# Mutating a helical minibinder against a Flammeovirga transglycosylase SLT domain-containing protein

The site on this Flammeovirga transglycosylase SLT domain-containing protein is a helical surface where leucines and tyrosines lie among lysines and other polar residues. A binder has to cover the nonpolar patches without denying the polar groups either water or a hydrogen-bond partner.

Target sequence: MVANQLIVIDDDGKKRILQKYLSLTKSTKFYHEYLSQINQSIFNINGILSKYKLHTDLKYVAALESHMNPNAVSRSGAKGVWQFKHDTAKELGLIYENSDKRGCVTASTHAVAQYFMHHLNYLEDDYLKVILAHHLGLQGTINYMKSQRVEKLNKINKNTHTYLIHYLAHYMALNKYFD

Starting binder, a 71-residue design with three helices: NDAANLTPGEIMELLEELLPDIDELHEMGMPEDVTQEAKDAATDLAENDAAGFVDFRQHVLEAVRILRASQ

Modelled complex:
């Protein structure tokens, strides 16, 4: 069960998830730094998500995106634990005049909660679709599902989008410590 | 993680037991480059970071358990 959704994982899906899982855990220096970084923000993130009545398994999107590093900046300019790009951050009020609050865990988690709620409303309260929509956007997720000729994303197999595979790998690496 | 209670010799014995388990991941369909990297990591940890070795060993054994259940 992930975010109260039953997932079904075939042999190919398991191998894909476990490949990433072993990659995350094989360097213990990296993995322990990852756990430590998660621990700094996770209470705050869980608390905010709960106030919006969102499932706290959504926190693993921040784990996947940035290892919950509030100072993370991608090559494309995405910033913070949620890795918002500039235009989305501006739309959500994280960027205003000379202020950019994407590096603030509290402010960006309030913003992402509103973003998740918006996507849940359009995606029939399906958390796996909302997780993918963080990567592809709402329309990108709809287009992806049409191209795969699926109505649900809960069957994890060889064709499953790599973003969801990586989400599940990070979930597996972390949930025993933080759930 | 009880690495503080294991001698270097006991760590090396656990490594010797773990290497065939990593080979089994490959036999069950895990790519060879992934399993070779896992062997290299386990060996380096057993020699240089006993606590890290015990932790990584548990993750490898969990992966084996999951794939065995599927076969």
């Amino acid at each position: 069960m992930v975010a109260n959704q039953l997932i079904v994982i075939d042999d190919d899906g398991k191998k894909r998830i476990l490949q990433k899982y072993l990659s995350l855990t094989k360097s213990t220096k990296f993995y322990h730094e990852y756990l430590s970084q998660i621990n700094q923000s996770i209470f705050n993130i869980n608390g905010i998500l709960s106030k919006y009545k969102l499932h706290t398994d959504l926190k693993y999107v921040a784990a996947l995106e940035s290892h919950m590093n509030p100072n993370a900046v991608s090559r494309s300019g995405a910033k913070g634990v949620w890795q918002f790009k500039h235009d989305t951050a501006k739309e959500l009020g994280l960027i205003y005049e000379n202020s950019d609050k994407r590096g603030c865990v509290t402010a960006s988690t309030h913003a992402v909660a509103q973003y998740f709620m918006h996507h849940l409303n359009y995606l029939e309260d399906d958390y796996l679709k909302v997780i993918l929509a963080h990567h592809l956007g709402l329309q990108g997720t709809i287009n992806y599902m049409k191209s795969q000729r699926v109505e649900k994303l809960n069957k994890i197999n060889k064709n499953t989008h790599t973003y969801l595979i990586h989400y599940l790998a990070h979930y597996m690496a972390l949930n025993k410590y933080f759930d | 993680n009880d690495a503080a209670n294991l001698t270097p010799g006991e760590i090396m014995e656990l490594l010797e037991e773990l290497l065939p388990d990593i080979d089994e991941l490959h036999e069950m369909g895990m790519p060879e480059d992934v399993t070779q990297e896992a062997k290299d990591a386990a060996t380096d940890l057993a020699e240089n970071d006993a606590a890290g070795f015990v932790d990584f060993r548990q993750h490898v054994l969990e992966a084996v358990r999951i794939l065995r259940a599927s076969q």

All structures and outcomes here came from computation, and none was measured experimentally. Mutations were made in the binder, and each mutant was compared with the working design, the best one up to that point.

## Asp49Ala and Ile66Thr

This mutant ranked far lower than the starting design. Loop residue Asp49 had only grazed target Thr28, while Ile66 in helix 3 had rested against target Lys14 and Leu18. The mutant could not be docked reliably. A smaller, polar threonine may have covered Leu18 poorly, but the two mutations were not separated.

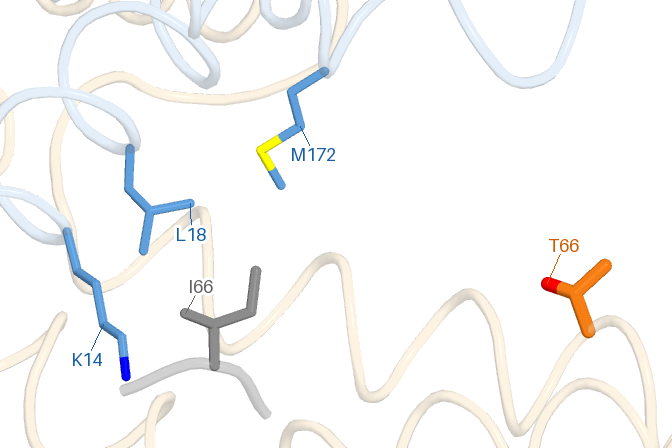
Ile66Thr overlaid on the earlier pose near target Lys14, Leu18 and Met172, with the old side chain gray, the new one orange and target residues blue. These views use one predicted model apiece and draw its polar contacts as dashes; the text follows the consensus of the predictions, so the two can differ.

## Leu45Asp

Leu45Asp was predicted to be strongly deleterious. The helix 2 leucine had lain against target Thr28, and no dependable complex emerged with aspartate. Placing a carboxylate at a nonpolar contact probably carried a large desolvation cost.

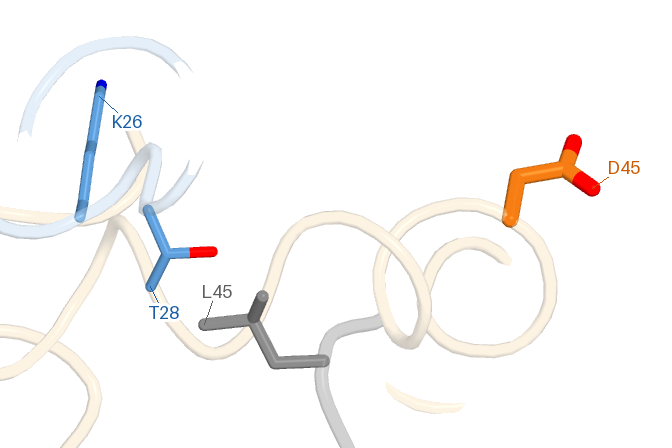
Leu45Asp superimposed on the earlier pose beside target Lys26 and Thr28.

## Ala41Gly and Leu67Phe

The pair scored far above the starting design and became the working design. In helix 2, Gly41 kept little of alanine's contact with target Lys26. In helix 3, Phe67 retained target Leu18 and also reached Lys15.

Binder Pro31 picked up target Gln19, and Leu45 picked up target Tyr31. Binder Glu37 exchanged its salt bridge to Lys26 for a packing contact, and Met28 lost its backbone hydrogen bond to Lys15. These scattered changes suggested that the binder had settled differently, without showing which mutation helped.

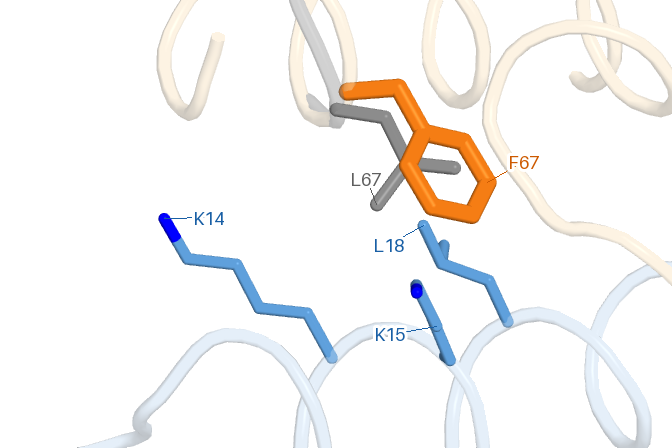
Leu67Phe with target Lys14, Lys15 and Leu18.

## Val34Gly and Ala51Glu

These mutations ranked far below the working design. Val34 in helix 2 had leaned on target Gln19, whereas Ala51 in helix 3 had no consistent partner. The mutant's placement was uncertain. Glycine removes a side chain and tends to loosen a helix, a plausible cause, although the added charge could also have mattered.

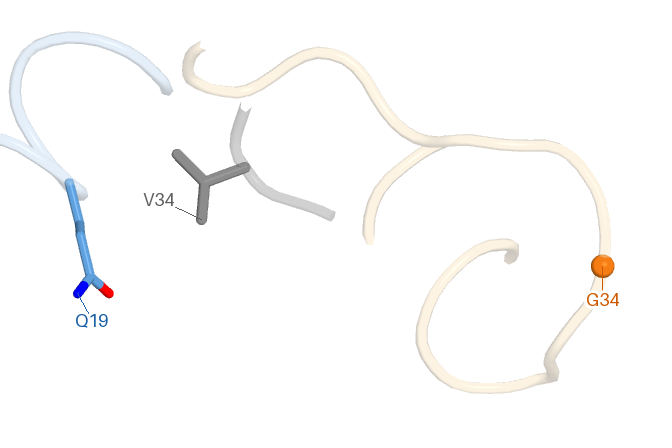
Val34Gly overlaid on the earlier pose next to target Gln19.

## Pro8Ser and Ala38Ile

This combination was predicted to be beneficial, and both mutations were carried forward. Position 8 in helix 1 made no regular target contact before or after. In helix 2, Ala38 had merely brushed target Lys26, but Ile38 reached the nonpolar side chain of target Leu22. That may have outweighed the loss of the binder's Pro31 contact with Gln19 and Glu37 contact with Lys26, though an indirect benefit from Ser8 remained possible.

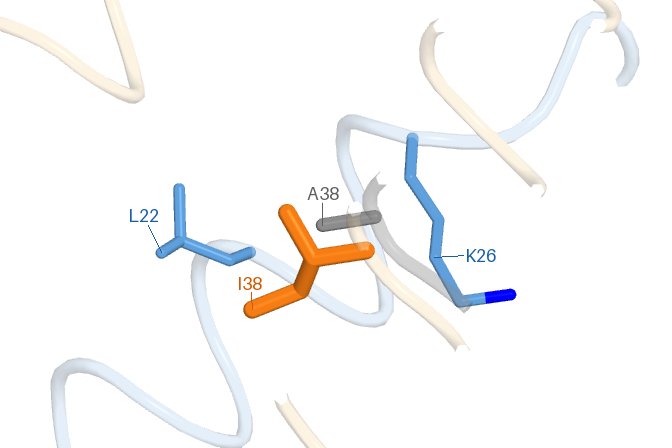
Ala38Ile with target Leu22 and Lys26.

## Ile38Trp and Asp44Lys

The mutant scored well below the working design. Ile38 had met target Leu22, and Asp44, also in helix 2, had been at the fringe of target Thr28. No credible binding mode remained. The indole may have been too large for the space, or the new lysine unwelcome near a lysine-rich surface.

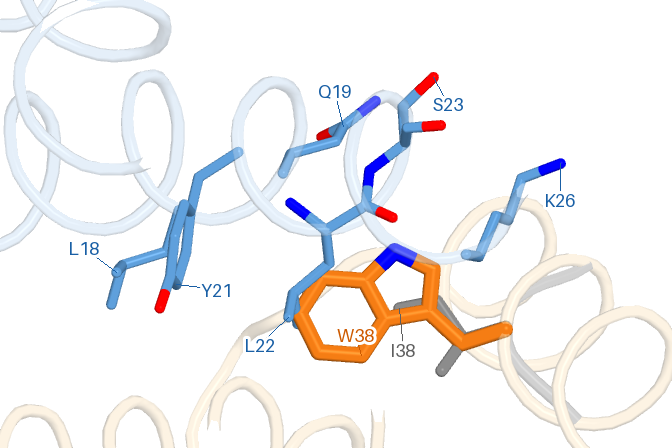
Ile38Trp superimposed on the earlier pose among target Leu18, Gln19, Tyr21, Leu22, Ser23 and Lys26.

## Gly29Trp and Pro31His

Together these were predicted to be highly deleterious. Both lay in the loop after helix 1, with Gly29 skimming target Lys15 and Pro31 skimming target Gln19. Such light contacts hardly explained why the mutant could not be placed. Glycine and proline often shape turns, so the loop itself may have been disturbed.

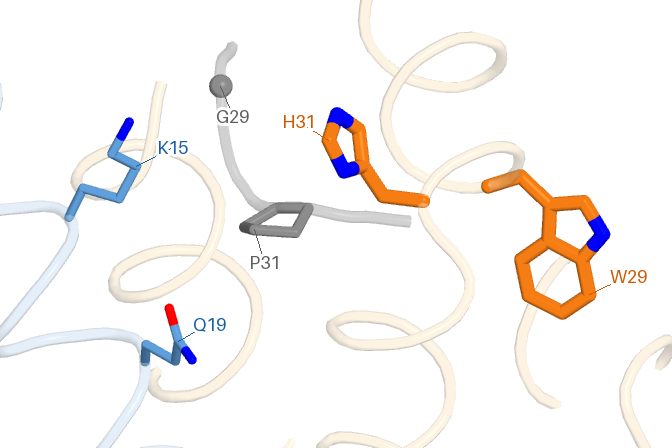
Gly29Trp and Pro31His overlaid on the earlier pose near target Lys15 and Gln19.

## Phe67Leu

Restoring leucine ranked higher, and this mutant became the working design. Leu67 kept target Leu18 and gave up phenylalanine's contact with target Lys15, while the backbone of binder Met28 regained its hydrogen bond to that lysine. The smaller side chain may have left room for this bond. The result also hinted that Ala41Gly had supplied the earlier gain, although the background had since changed.

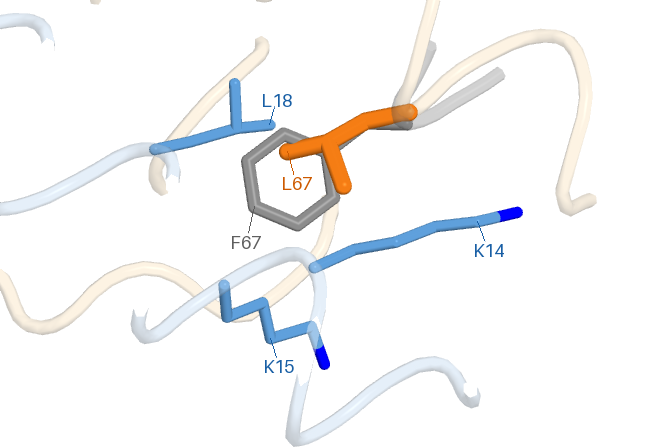
Phe67Leu with target Lys14, Lys15 and Leu18.

## Gly29Gln and Ala51Val

This pair ranked much lower. Gly29 had been marginally in touch with target Lys15, and Ala51 by now sat against target Tyr31. The modelled complex was unreliable. Glutamine may have strained the turn, or branched valine may have crowded the tyrosine ring.

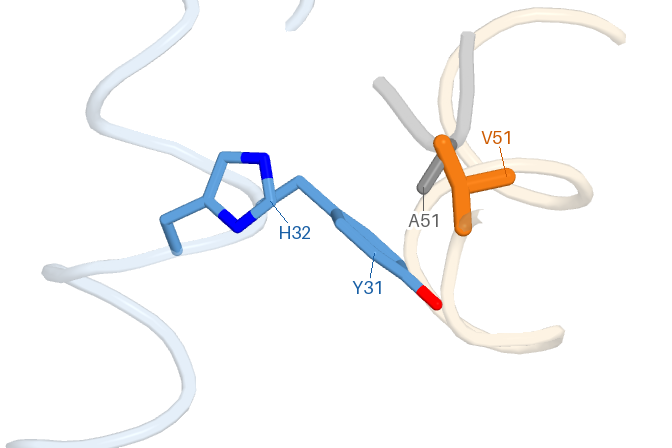
Ala51Val superimposed on the earlier pose beside target Tyr31 and His32.

## Gly29Phe and His59Val

The score fell far below that of the working design. While Gly29 had hardly engaged target Lys15, His59 in helix 3 had hydrogen-bonded to target Tyr21 and Tyr177 and nestled against both and Thr25. The mutant had no convincing placement. Valine cannot make those side-chain bonds, but the loop mutation could equally have been responsible.

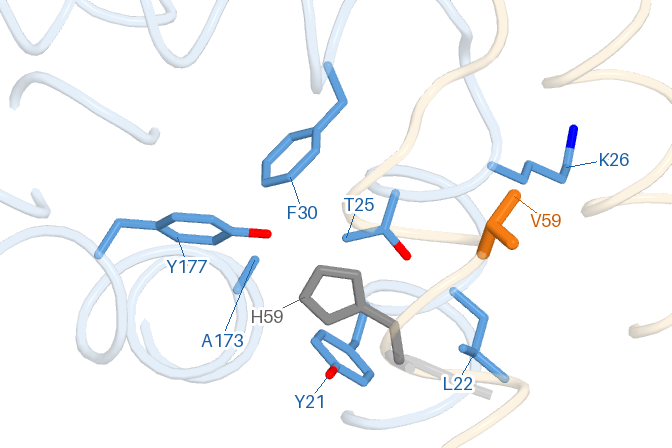
His59Val overlaid on the earlier pose, with target residues including Tyr21, Thr25 and Tyr177.

## Ala63Ile

Ala63Ile alone was predicted to be severely deleterious. The alanine methyl on helix 3 had fitted against target Leu18 and Leu22, and with isoleucine the binding mode became uncertain. Both residues are nonpolar, so size was the likely problem: a branched side chain could hold the helices apart.

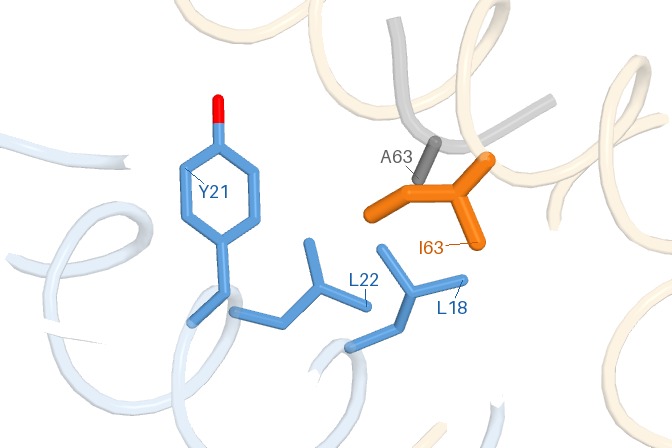
Ala63Ile with target Leu18, Tyr21 and Leu22.

## Leu45Val and Ile66Met

This mutant ranked lower. Val45 kept target Thr28 but touched Ser27 in place of Lys26. Met66 retained isoleucine's contacts with target Leu18 and Met172 and added a backbone hydrogen bond to Lys14. Meanwhile binder Met30 lost target Gln19, and binder Phe56 lost target Leu22. The new bond apparently did not make up for looser packing elsewhere.

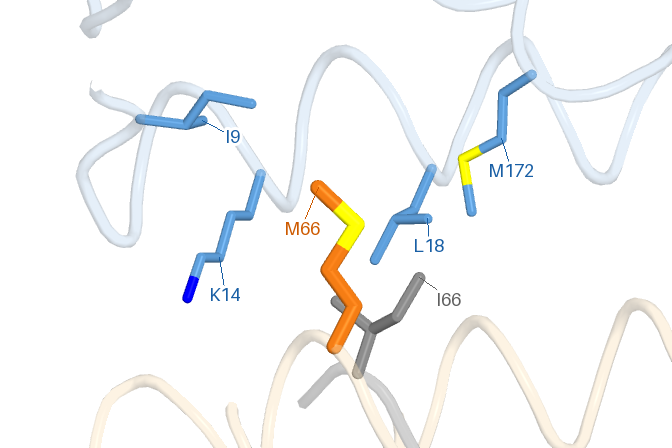
Ile66Met with target Ile9, Lys14, Leu18 and Met172.

## Asp55Glu

Asp55Glu scored far below the working design. Asp55 in helix 3 had lain against target Tyr31 and hydrogen-bonded to Tyr177. Glutamate left both to contact and hydrogen-bond with target His32, which binder Asp49 in turn lost. Binder Leu45 also lost target Lys26, although Glu37 formed a salt bridge there and Leu67 reached target Lys15. With charge unchanged, the extra methylene seemed enough to upset a closely spaced polar network.

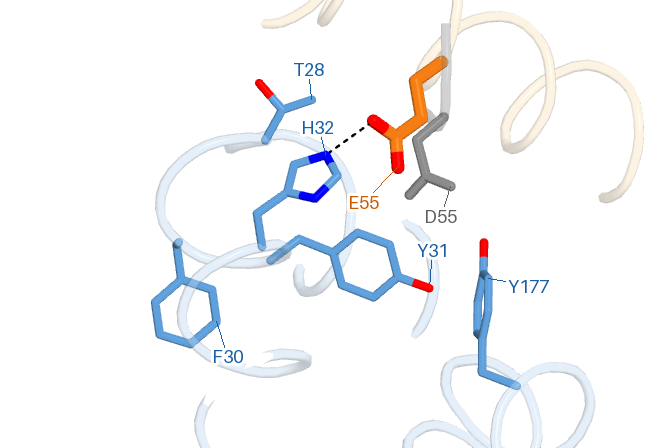
Asp55Glu with target Thr28, Phe30, Tyr31, His32 and Tyr177.

## Met28Glu and Leu45Phe

A strongly deleterious effect was predicted for this pair. Met28 in helix 1 had hydrogen-bonded to target Lys15 through its backbone, and Leu45 had covered target Lys26 and Thr28. The mutant yielded no trustworthy complex. Glutamate has the same backbone, so loss of methionine's nonpolar bulk or crowding by phenylalanine seemed likelier causes than a direct effect on that bond.

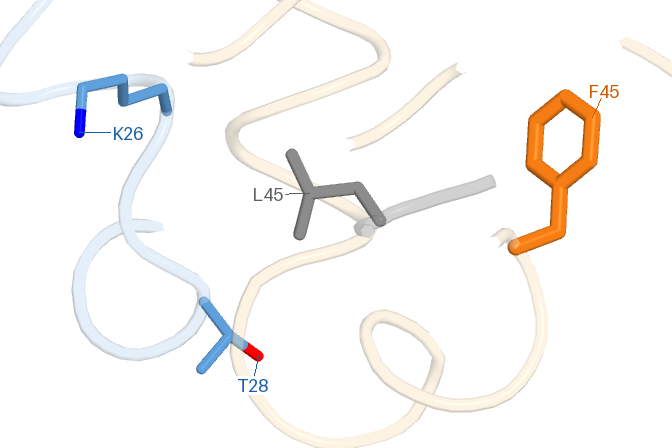
Leu45Phe superimposed on the earlier pose beside target Lys26 and Thr28.

## Met28Leu and Ile38Val

These mutations were predicted to be neutral and were not kept. Leu28 lost the backbone bond and only grazed target Lys15, while Val38 still met target Leu22. Binder Met30, Glu37 and Asp55 gained packing against target Lys15, Lys26 and Tyr177, respectively. These contacts may have compensated, and the Lys15 bond appeared dispensable.

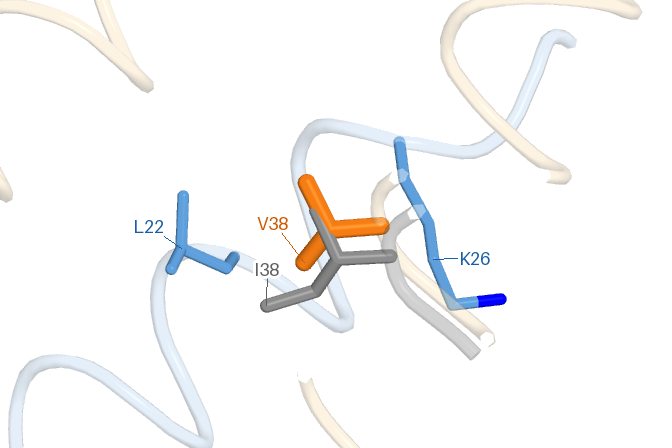
Ile38Val with target Leu22 and Lys26.

## Asp49Arg and His59Glu

The mutant ranked far lower. In the working design, Asp49 hydrogen-bonded to target Thr28 and His32, and His59 bridged target Tyr21 and Tyr177. No reliable arrangement was found after mutation. Arginine reversed the charge at one polar site and glutamate replaced the ring at the other, so either could have been disruptive.

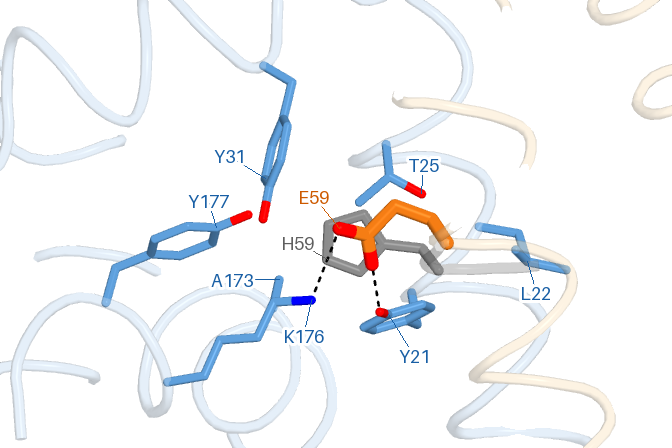
His59Glu with target residues including Tyr21, Thr25, Lys176 and Tyr177.

## Glu62Ser and Ala63Gly

This helix 3 pair scored much worse than the working design. Ser62 lost glutamate's faint contacts with target Tyr21 and Met172. Gly63 left target Leu22 and scarcely reached Leu18, and binder Met30 lost target Gln19. Removing the methyl probably left a gap, though both substitutions could also have weakened the helix.

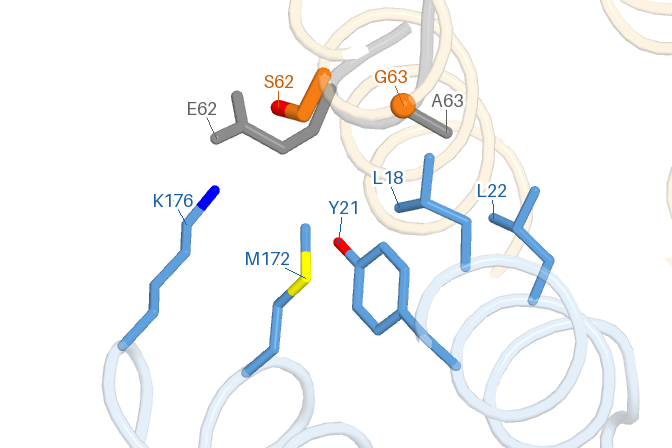
Ala63Gly and Glu62Ser with target Leu18, Tyr21, Leu22, Met172 and Lys176.

## Met30Asp and Asp49Ser

These loop mutations ranked well below the working design. Met30 had covered target Leu18 and Gln19, and Asp49 had bonded to target Thr28 and His32. The mutant could not be positioned with confidence. A carboxylate beside Leu18 would be poorly solvated, and serine might be too short to keep aspartate's bonds.

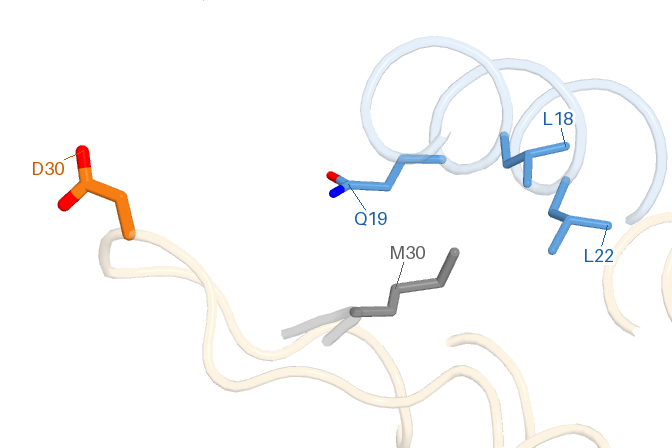
Met30Asp overlaid on the earlier pose near target Leu18, Gln19 and Leu22.

## The resulting design

The best design overall was the Phe67Leu mutant, which differed from the start by Pro8Ser, Ala38Ile and Ala41Gly. It ranked far higher than the starting binder, and its interface was predicted with confidence.

Final sequence: NDAANLTSGEIMELLEELLPDIDELHEMGMPEDVTQEIKDGATDLAENDAAGFVDFRQHVLEAVRILRASQ

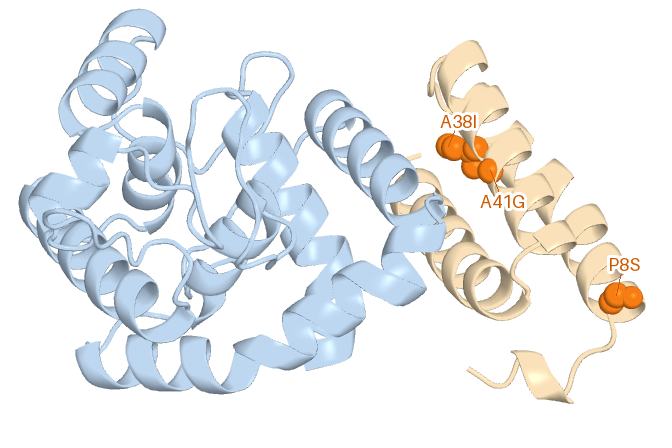
The final complex, with the target pale blue, the binder pale orange and side chains that differ from the start as orange spheres.

## What the predictions favored at this site

The predictions favored closely fitted nonpolar side chains over target Leu18 and Leu22, supplied by binder Met30, Ile38, Phe56, Ala63, Ile66 and Leu67. Size mattered: alanine was preferred to isoleucine at 63, and leucine to phenylalanine at 67, while valine appeared tolerable at 38. On the flanks, binder Val34 met target Gln19, and Leu45 covered target Lys26 and Thr28.

The polar part favored precise reach. Binder His59 bonded to target Tyr21 and Tyr177, Asp55 to Tyr177, Asp49 to Thr28 and His32, and Ser70 to Lys14. The best design also kept small residues at 29, 41 and 51, though none was tested alone.

The clearest changes to avoid were a carboxylate at 45, branched bulk at 63 and a longer acid at 55. Every mutant that replaced Gly29, Asp49 or His59 also scored far lower, always alongside a second mutation. New salt bridges or hydrogen bonds to the target's lysines did not by themselves ensure better predicted binding.